Designing a minibinder against a Ralstonia ester cyclase

The target was an ester cyclase protein from Ralstonia, or possibly one domain of it. The site was a largely hydrophobic stretch of β-sheet, bordered by loops and a short helix rich in aromatic residues.

Target sequence: MTFRTDRYRTFPAFPGFSFQIERMVAEGDQVAAYLVFDGEHKSGVIDGIAPAGKRLRFSLLMLLTISDGKIIEKRAHFDRMDIHRQLSGEP

Starting binder, 91 residues: GISIVRLRARLESIDEDVEVEFEFDENDNLLSISIESDKGDEYTSAVDYEIYYDEDEGTYYVEIDLVLWKRVGGKRIFYLLIVNVPYDKNQ

A model of the two together, with the target as the first chain:
């Protein structure tokens, strides 16, 4: 089994999560999306935090590059400290 | 054998339902994507995916990022679907 990078493992820890798209724009072969993630931390360690069933809701910006039916590049920007506070229960 | 993942999504801005079927081979390579619209619209797609094993649940999952678009009046209108669902090998 090959694991993806730690950034991509955040989503597998939240089976049944949702993304709500707030806004999308496109230019050429690039698509930018402003998304809201909503899920429950049911498995996996995220940022050193064991699953305790905490609800996680956060916004992110994602830039996708498309070529020949494939997304060949993804860039995501989000507030990692906000995620940490939500999952740990710390202020 | 062939593994199949089916998704149903509602494109809220245009009140349209789409069903997306993904076929994977025994090596987890994507063989095909089929998109059916309840309004008969034809969509083009771009996809990125990862299949992984969740040791805590004893289950495979597939994470799929899917961009869909169609042309309206010479412009491309884009939709983004991001899902993480159980993956049953050899369905």
């Amino acid at each position: 089994m090959t694991f993806r990078t730690d950034r991509y493992r955040t989503f597998p820890a939240f089976p049944g999560f949702s993304f709500q798209i707030e806004r999308m724009v496109a230019e050429g072969d690039q698509v930018a999306a402003y998304l809201v993630f909503d899920g429950e931390h049911k498995s996996g360690v995220i940022d050193g935090i064991a699953p305790a069933g905490k609800r996680l809701r956060f916004s992110l910006l994602m830039l996708l590059t498309i070529s020949d039916g494939k997304i060949i590049e993804k860039r995501a920007h989000f507030d990692r400290m906000d995620i940490h506070r939500q999952l740990s229960g710390e202020p | 054998g062939i593994s199949i993942v089916r998704l149903r999504a509602r494109l809220e801005s245009i009140d349209e339902d789409v069903e997306v079927e993904f076929e994977f081979d025994e090596n987890d390579n994507l063989l095909s994507i089929s998109i059916e619209s309840d309004k008969g619209d034809e969509y083009t797609s771009a996809v990125d995916y990862e299949i992984y094993y969740d040791e805590d649940e004893g289950t495979y999952y597939v994470e799929i990022d899917l961009v869909l678009w169609k042309r309206v009046g010479g412009k491309r209108i884009f939709y983004l679907l991001i899902v993480n669902v159980p993956y049953d090998k050899n369905q």

Every structure and outcome here was computed, and no affinity was measured. In the starting model, binder strands 4, 5 and 6 formed the interface, with strand 4 pairing along an edge of the target's sheet. Each candidate was made from the current lead, the best design up to that point, and compared with it. All mutations were in the binder.

The first candidate carried L68->Y/Y79->F. L68 had no stable contact with the target, and Y79 only grazed target M24. The pair was predicted to be helpful and became the current lead. Neither new side chain gained a contact, but the binder shifted and its F78 now reached target M24. The benefit may have been indirect, and could not be assigned to either mutation.

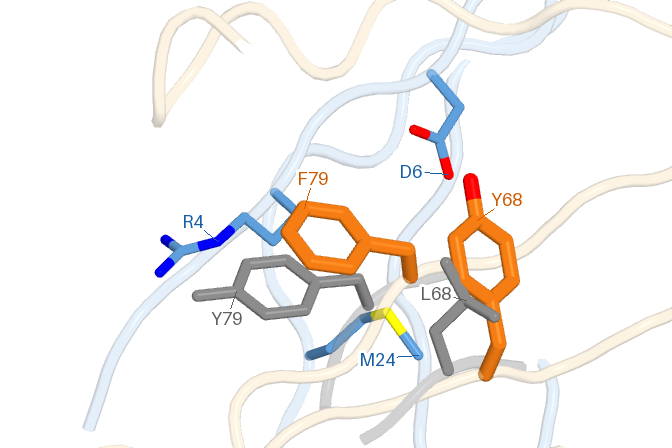
Y79->F and L68->Y near target R4, D6 and M24, with old side chains in gray, new ones in orange and target residues in blue. Dashes in these pictures mark polar contacts in a single prediction; the text follows the consensus of the predictions, so the two can differ.

Next came A46->R/D65->M. A46 nestled against target I66, G69 and K70, while D65 formed a salt bridge with target K74. Predicted binding was far weaker, and the complex could not be modelled reliably. A long arginine may not have fitted where a methyl group had been, though the loss of the aspartate could also have contributed.

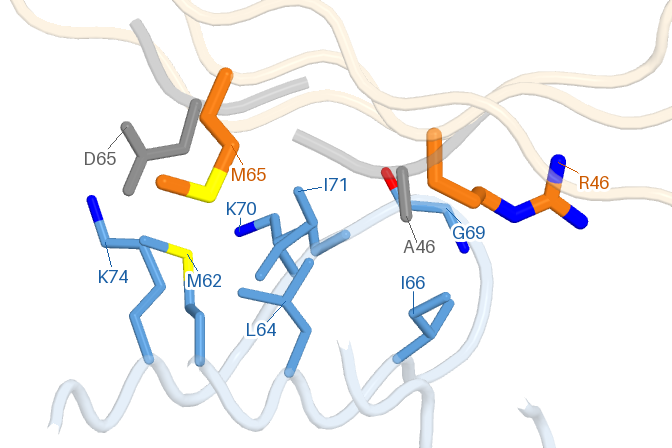
A46->R and D65->M with target I66, G69, K70, I71 and K74.

In R8->V/R76->K, R8 had no lasting target contact, and R76 donated a hydrogen bond to the backbone of target G28. The change was predicted to be harmless but brought no gain, so the lead stayed. Neither V8 nor K76 held a contact, suggesting that this peripheral hydrogen bond was dispensable.

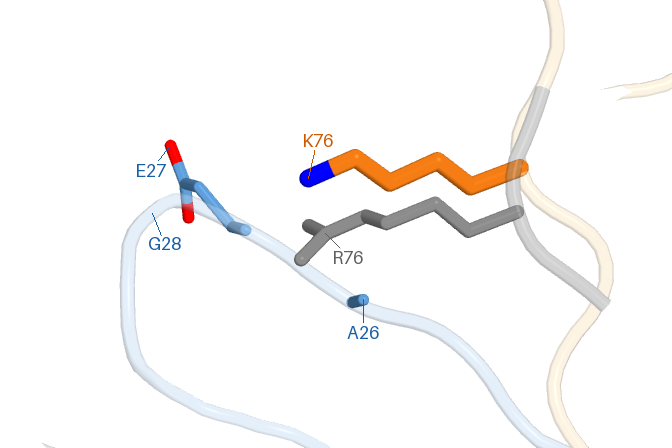
R76->K beside target A26, E27 and G28.

D48->S/F79->Y replaced an aspartate that lay against target I71 and paired with target K74, and restored the tyrosine at the position grazing target M24. It came out behind in the prediction. S48 still touched target I71, but the salt bridge was gone, as was the hydrogen bond from binder R76. Either the serine or the returning tyrosine could have been responsible.

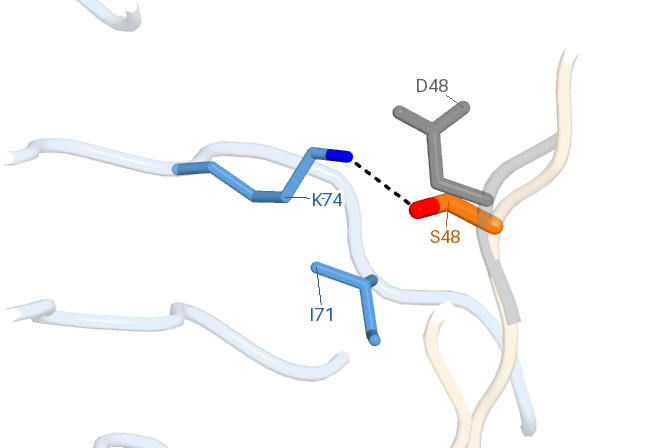
D48->S with target I71 and K74.

F78->Y/F79->Y added a hydroxyl to each of two neighbouring rings. F78 rested on target M24, A26 and V31, whereas F79 only brushed target M24. This candidate was expected to be a weaker binder. Y78 lost target M24, binder L80 lost target L35, and binder R76 lost its hydrogen bond. A hydroxyl may have suited this nonpolar patch poorly, but the reversion at 79 was again a possible cause.

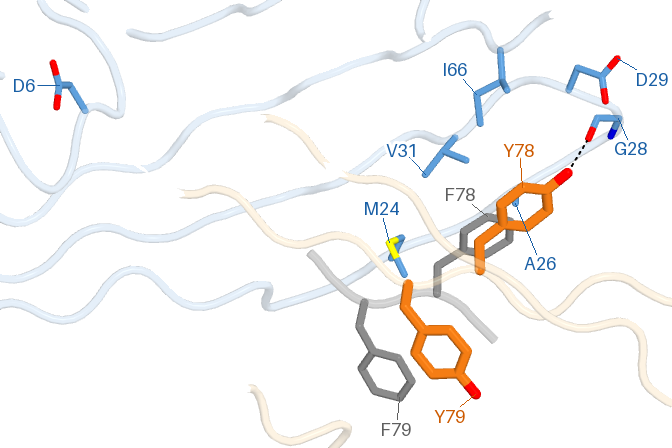
F78->Y and F79->Y near target M24, A26 and V31.

I14->H/A46->Y changed a loop residue with no steady target contact and the alanine beside target I66, G69 and K70. The prediction put it far behind, with no trustworthy placement of the binder. As with arginine, crowding at position 46 was the likeliest explanation, since a large side chain there could hold the paired strands apart.

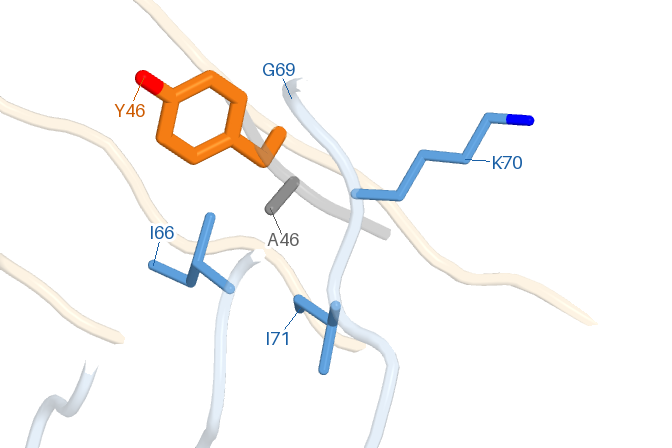
A46->Y with target I66, G69, K70 and I71.

F79->M/N84->R altered the marginal contact with target M24 and an asparagine that, in the current lead, touched target F11. Predicted binding was about the same. M79 still only skimmed target M24, while R84 lay along target F11 and P12. This end of the site apparently had room for a longer side chain, with no evident reward.

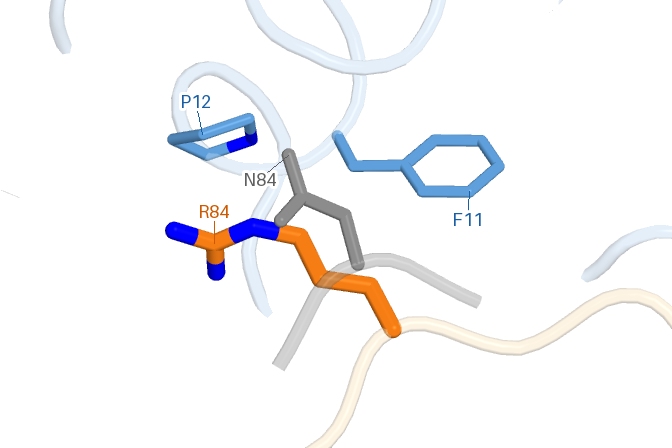
N84->R beside target F11 and P12.

The methionine appeared again in I77->V/F79->M. I77 made no stable contact, and F79 had only its light touch on target M24. The two designs came out level in the prediction. V77 remained out of contact and M79 grazed target I21 and M24, so position 79 did not seem to need an aromatic ring.

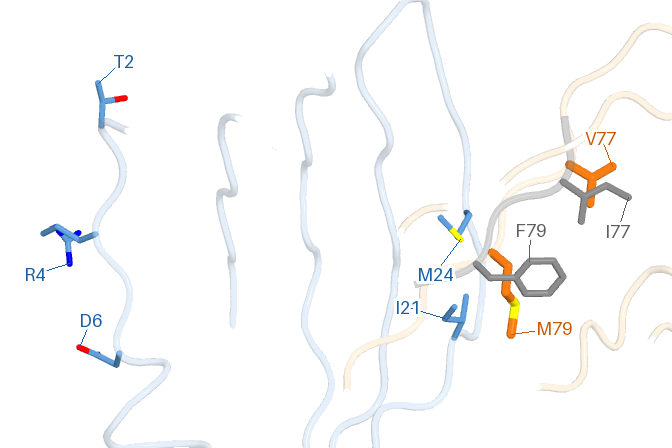
F79->M and I77->V near target I21 and M24.

In L81->M/I82->E, L81 had no persistent target contact, while I82 sat against target F19 and M62. The mutations were predicted to be harmful. The binder shifted, and E82 instead touched target F3 and formed salt bridges with target R7 and K74, while binder L80 lost target L35. M81 gained nothing. The new ion pairs probably failed to repay the cost of putting a charge into a hydrophobic contact.

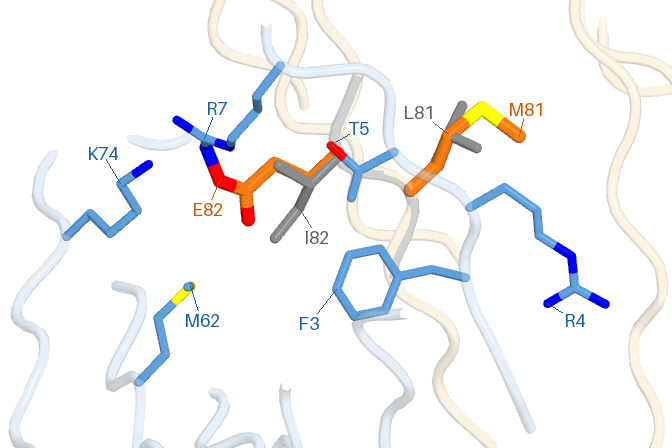
I82->E and L81->M with target F3, R7, M62 and K74, the old binder laid onto the new pose.

A46->S/F79->Y added a hydroxyl both to the alanine against target I66, G69 and K70 and to the ring near target M24. It was expected to be a far weaker binder, and no dependable pose emerged. Earlier candidates with Y79 had suffered less, which cast suspicion on the serine. Even a small polar group may have been costly in so close a contact.

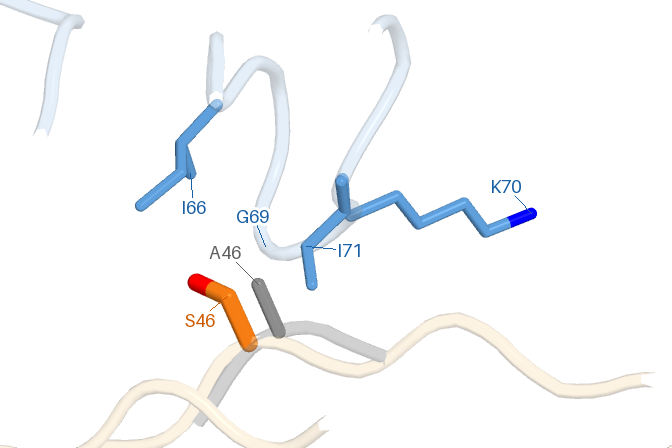
A46->S with target I66, G69, K70 and I71.

A46->G/D65->S removed the methyl group facing target I66, G69 and K70, along with the charge that paired D65 with target K74. Predicted binding was weaker. G46 made only glancing contact with its old neighbours and target I71, and S65 formed a hydrogen bond to target K74. Glycine presumably avoided crowding but left the space underfilled, although the effect of the serine could not be separated out.

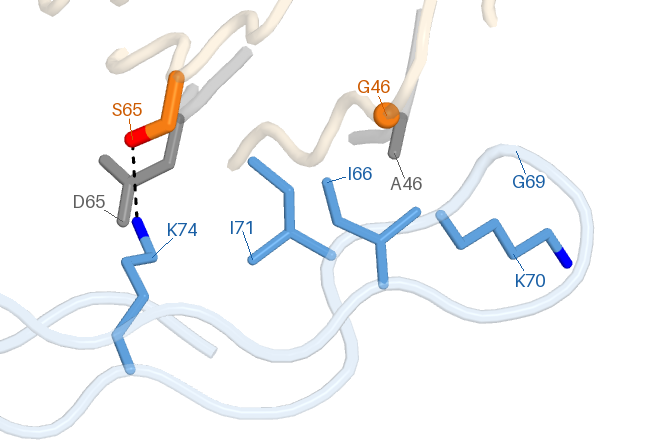
A46->G and D65->S with target I66, G69, K70, I71 and K74.

D48->E/F78->W enlarged two interface residues. D48 contacted target I71 and K74, and F78 covered target M24, A26 and V31. The candidate fell behind in the prediction. E48 kept target I71 but formed no salt bridge despite its charge, and W78 exchanged target M24 for I66. Like tyrosine, tryptophan may have fitted this patch less well than phenylalanine, but neither was tested alone.

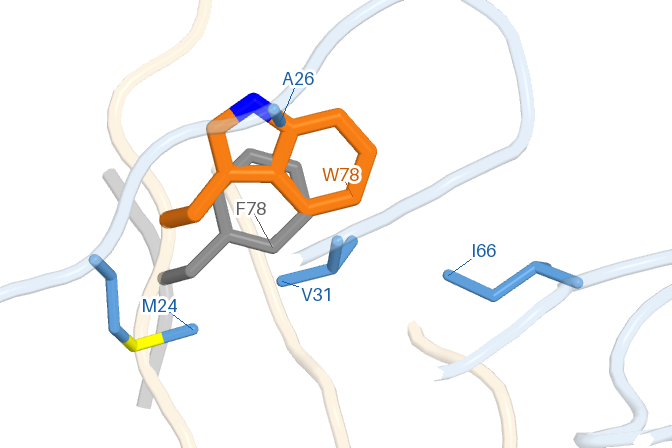
F78->W with target M24, A26, V31 and I66.

A9->V/D48->V changed an alanine with no steady target contact and the same aspartate beside target I71 and K74. Predicted binding was essentially unchanged. V9 made no contact, and V48 touched target I71 without a salt bridge, while binder D65 settled against target K74 and binder V67 reached target V31. Valine suits β-strands and nonpolar neighbours, which may have compensated. Loss of the salt bridge alone was therefore an unlikely explanation for the serine and glutamate results.

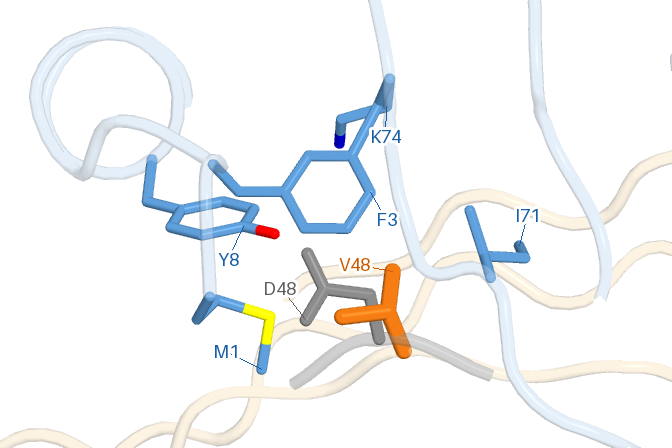
D48->V near target I71 and K74.

L80->Y/I82->W put aromatic rings at the centre of the interface, where L80 met target I21, M24 and L35 and I82 met target F19 and M62. The pair was predicted to be harmless, without displacing the lead. Both kept their partners, with Y80 adding target A33 and L64 and W82 adding target R7, F11 and L60. This region seemed to accept bulk, but wider contact did not mean stronger predicted binding.

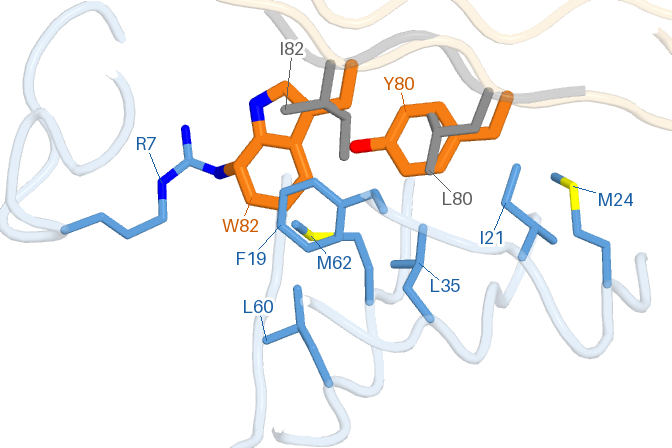
L80->Y and I82->W with target R7, F19, I21, M24, L35, L60 and M62.

D65->I/K89->P removed the salt bridge from D65 to target K74 and replaced a loop lysine that had no stable target contact. It came out ahead in the prediction and became the current lead. I65 lay against target I71 and K74, while P89 stayed out of contact. A branched hydrophobic residue probably suited that isoleucine and the aliphatic stem of the lysine, although proline might have helped by stiffening the loop.

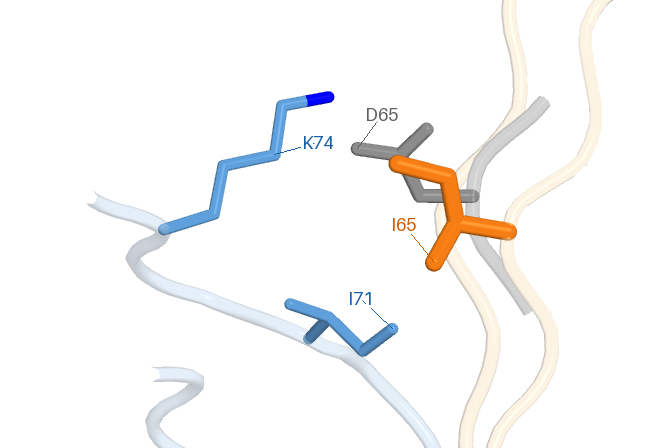
D65->I with target I71 and K74.

In V47->A/D54->P, V47 made backbone hydrogen bonds with target G69 and I71, and D54 lightly touched target P12. The result was expected to be a weaker binder. A47 kept the backbone bonds, but P54 lost its contact, binder E63 and I82 left target F11, and binder N84 left target F17. Alanine favors strands less than valine does, and proline lacks a backbone NH, so either could have disturbed strand 4.

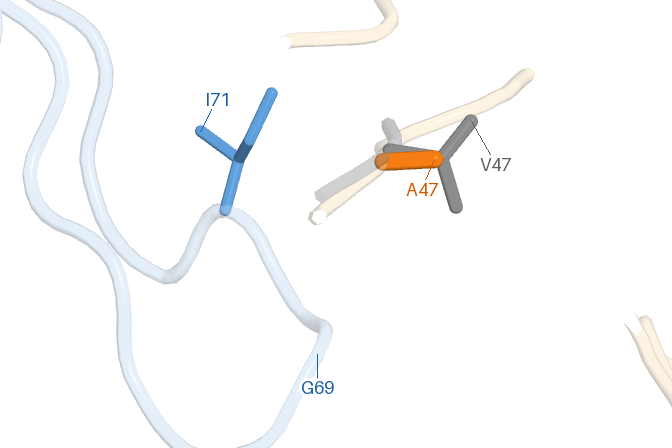
V47->A with target G69 and I71.

V47->F/I82->R changed the valine paired with target G69 and I71 and the isoleucine that now rested on target F11 and F19. It was predicted to be very harmful. F47 kept the backbone bonds and leaned on target G69, but R82 only skimmed target D6, F19 and M62. Binder Y52, E63 and L80 lost target P12, F11 and L35, respectively. Together with the glutamate result, this suggested that position 82 tolerated charge of either sign poorly, though F47 may have shared the blame.

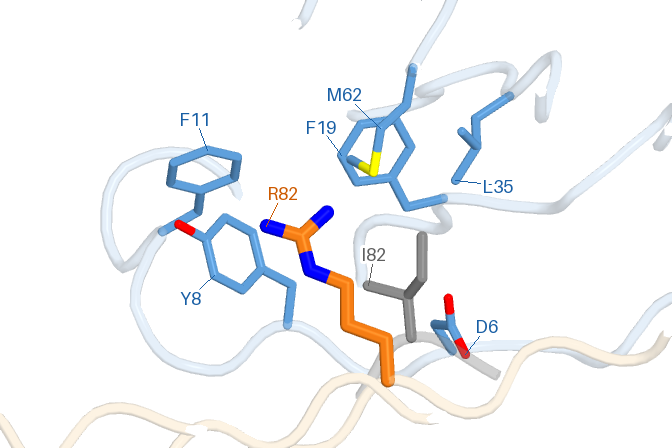
I82->R near target D6, F11, F19 and M62.

E63->F/V85->E replaced a glutamate lying against target F11 and a valine with no steady target contact. Predicted binding was stronger, and the candidate became the current lead. F63 met target F11, F17 and F19, while E85 made no contact. As the binder shifted, its Y52 moved from target P12 to F11 and hydrogen bonded to the backbone of target G16, and its D54 reached target P15. Binder F78 and L80 lost target M24 and L35, respectively. Exchanging a carboxylate for a ring within this aromatic cluster was the likely source of the gain, though it was not tested alone.

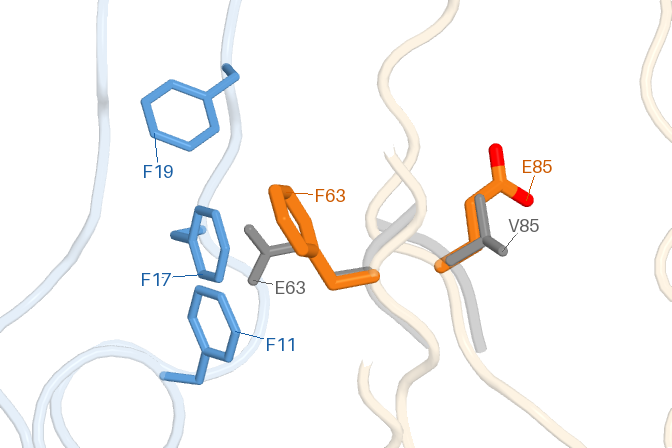
E63->F and V85->E with target F11, F17 and F19, the old binder laid onto the new pose.

That candidate was the best design overall, carrying L68->Y/Y79->F, D65->I/K89->P and E63->F/V85->E. Its interface was modelled with confidence, and its predicted binding was far stronger than that of the starting design.

Final binder: GISIVRLRARLESIDEDVEVEFEFDENDNLLSISIESDKGDEYTSAVDYEIYYDEDEGTYYVFIILVYWKRVGGKRIFFLLIVNEPYDPNQ

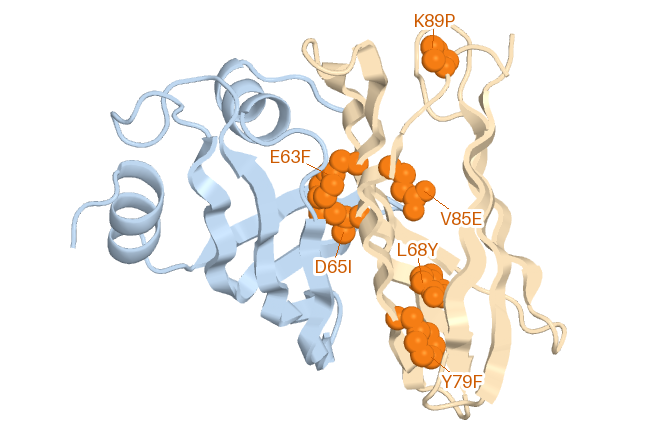
The whole final complex, with the target in pale blue, the binder in pale orange and side chains that differ from the start as orange spheres.

For this target, the predictions favored a closely paired strand edge beside a broad hydrophobic face. At the edge, binder V47 supplied backbone hydrogen bonds to target G69 and I71, and position 46 appeared to need alanine, since every candidate with a larger, smaller or more polar residue there fell behind. Across the face, the favored binder residues were phenylalanine at 78 over target A26 and V31, and uncharged, largely hydrophobic side chains at 80 and 82 over target F19, I21, M24 and L35. They also included isoleucine at 65 against target I71, and phenylalanine at 63, alongside Y52, in the cluster of target F11, F17 and F19.

The predictions argued against charge at binder position 82 and, less firmly, against larger rings at 78, tyrosine at 79 and disturbing strand 4. Individual salt bridges to target K74 and the hydrogen bond to target G28 appeared replaceable. Because mutations always came in pairs, these preferences remained inferences, but on the whole the predictions favored well-fitted nonpolar contact over added charge or sheer bulk.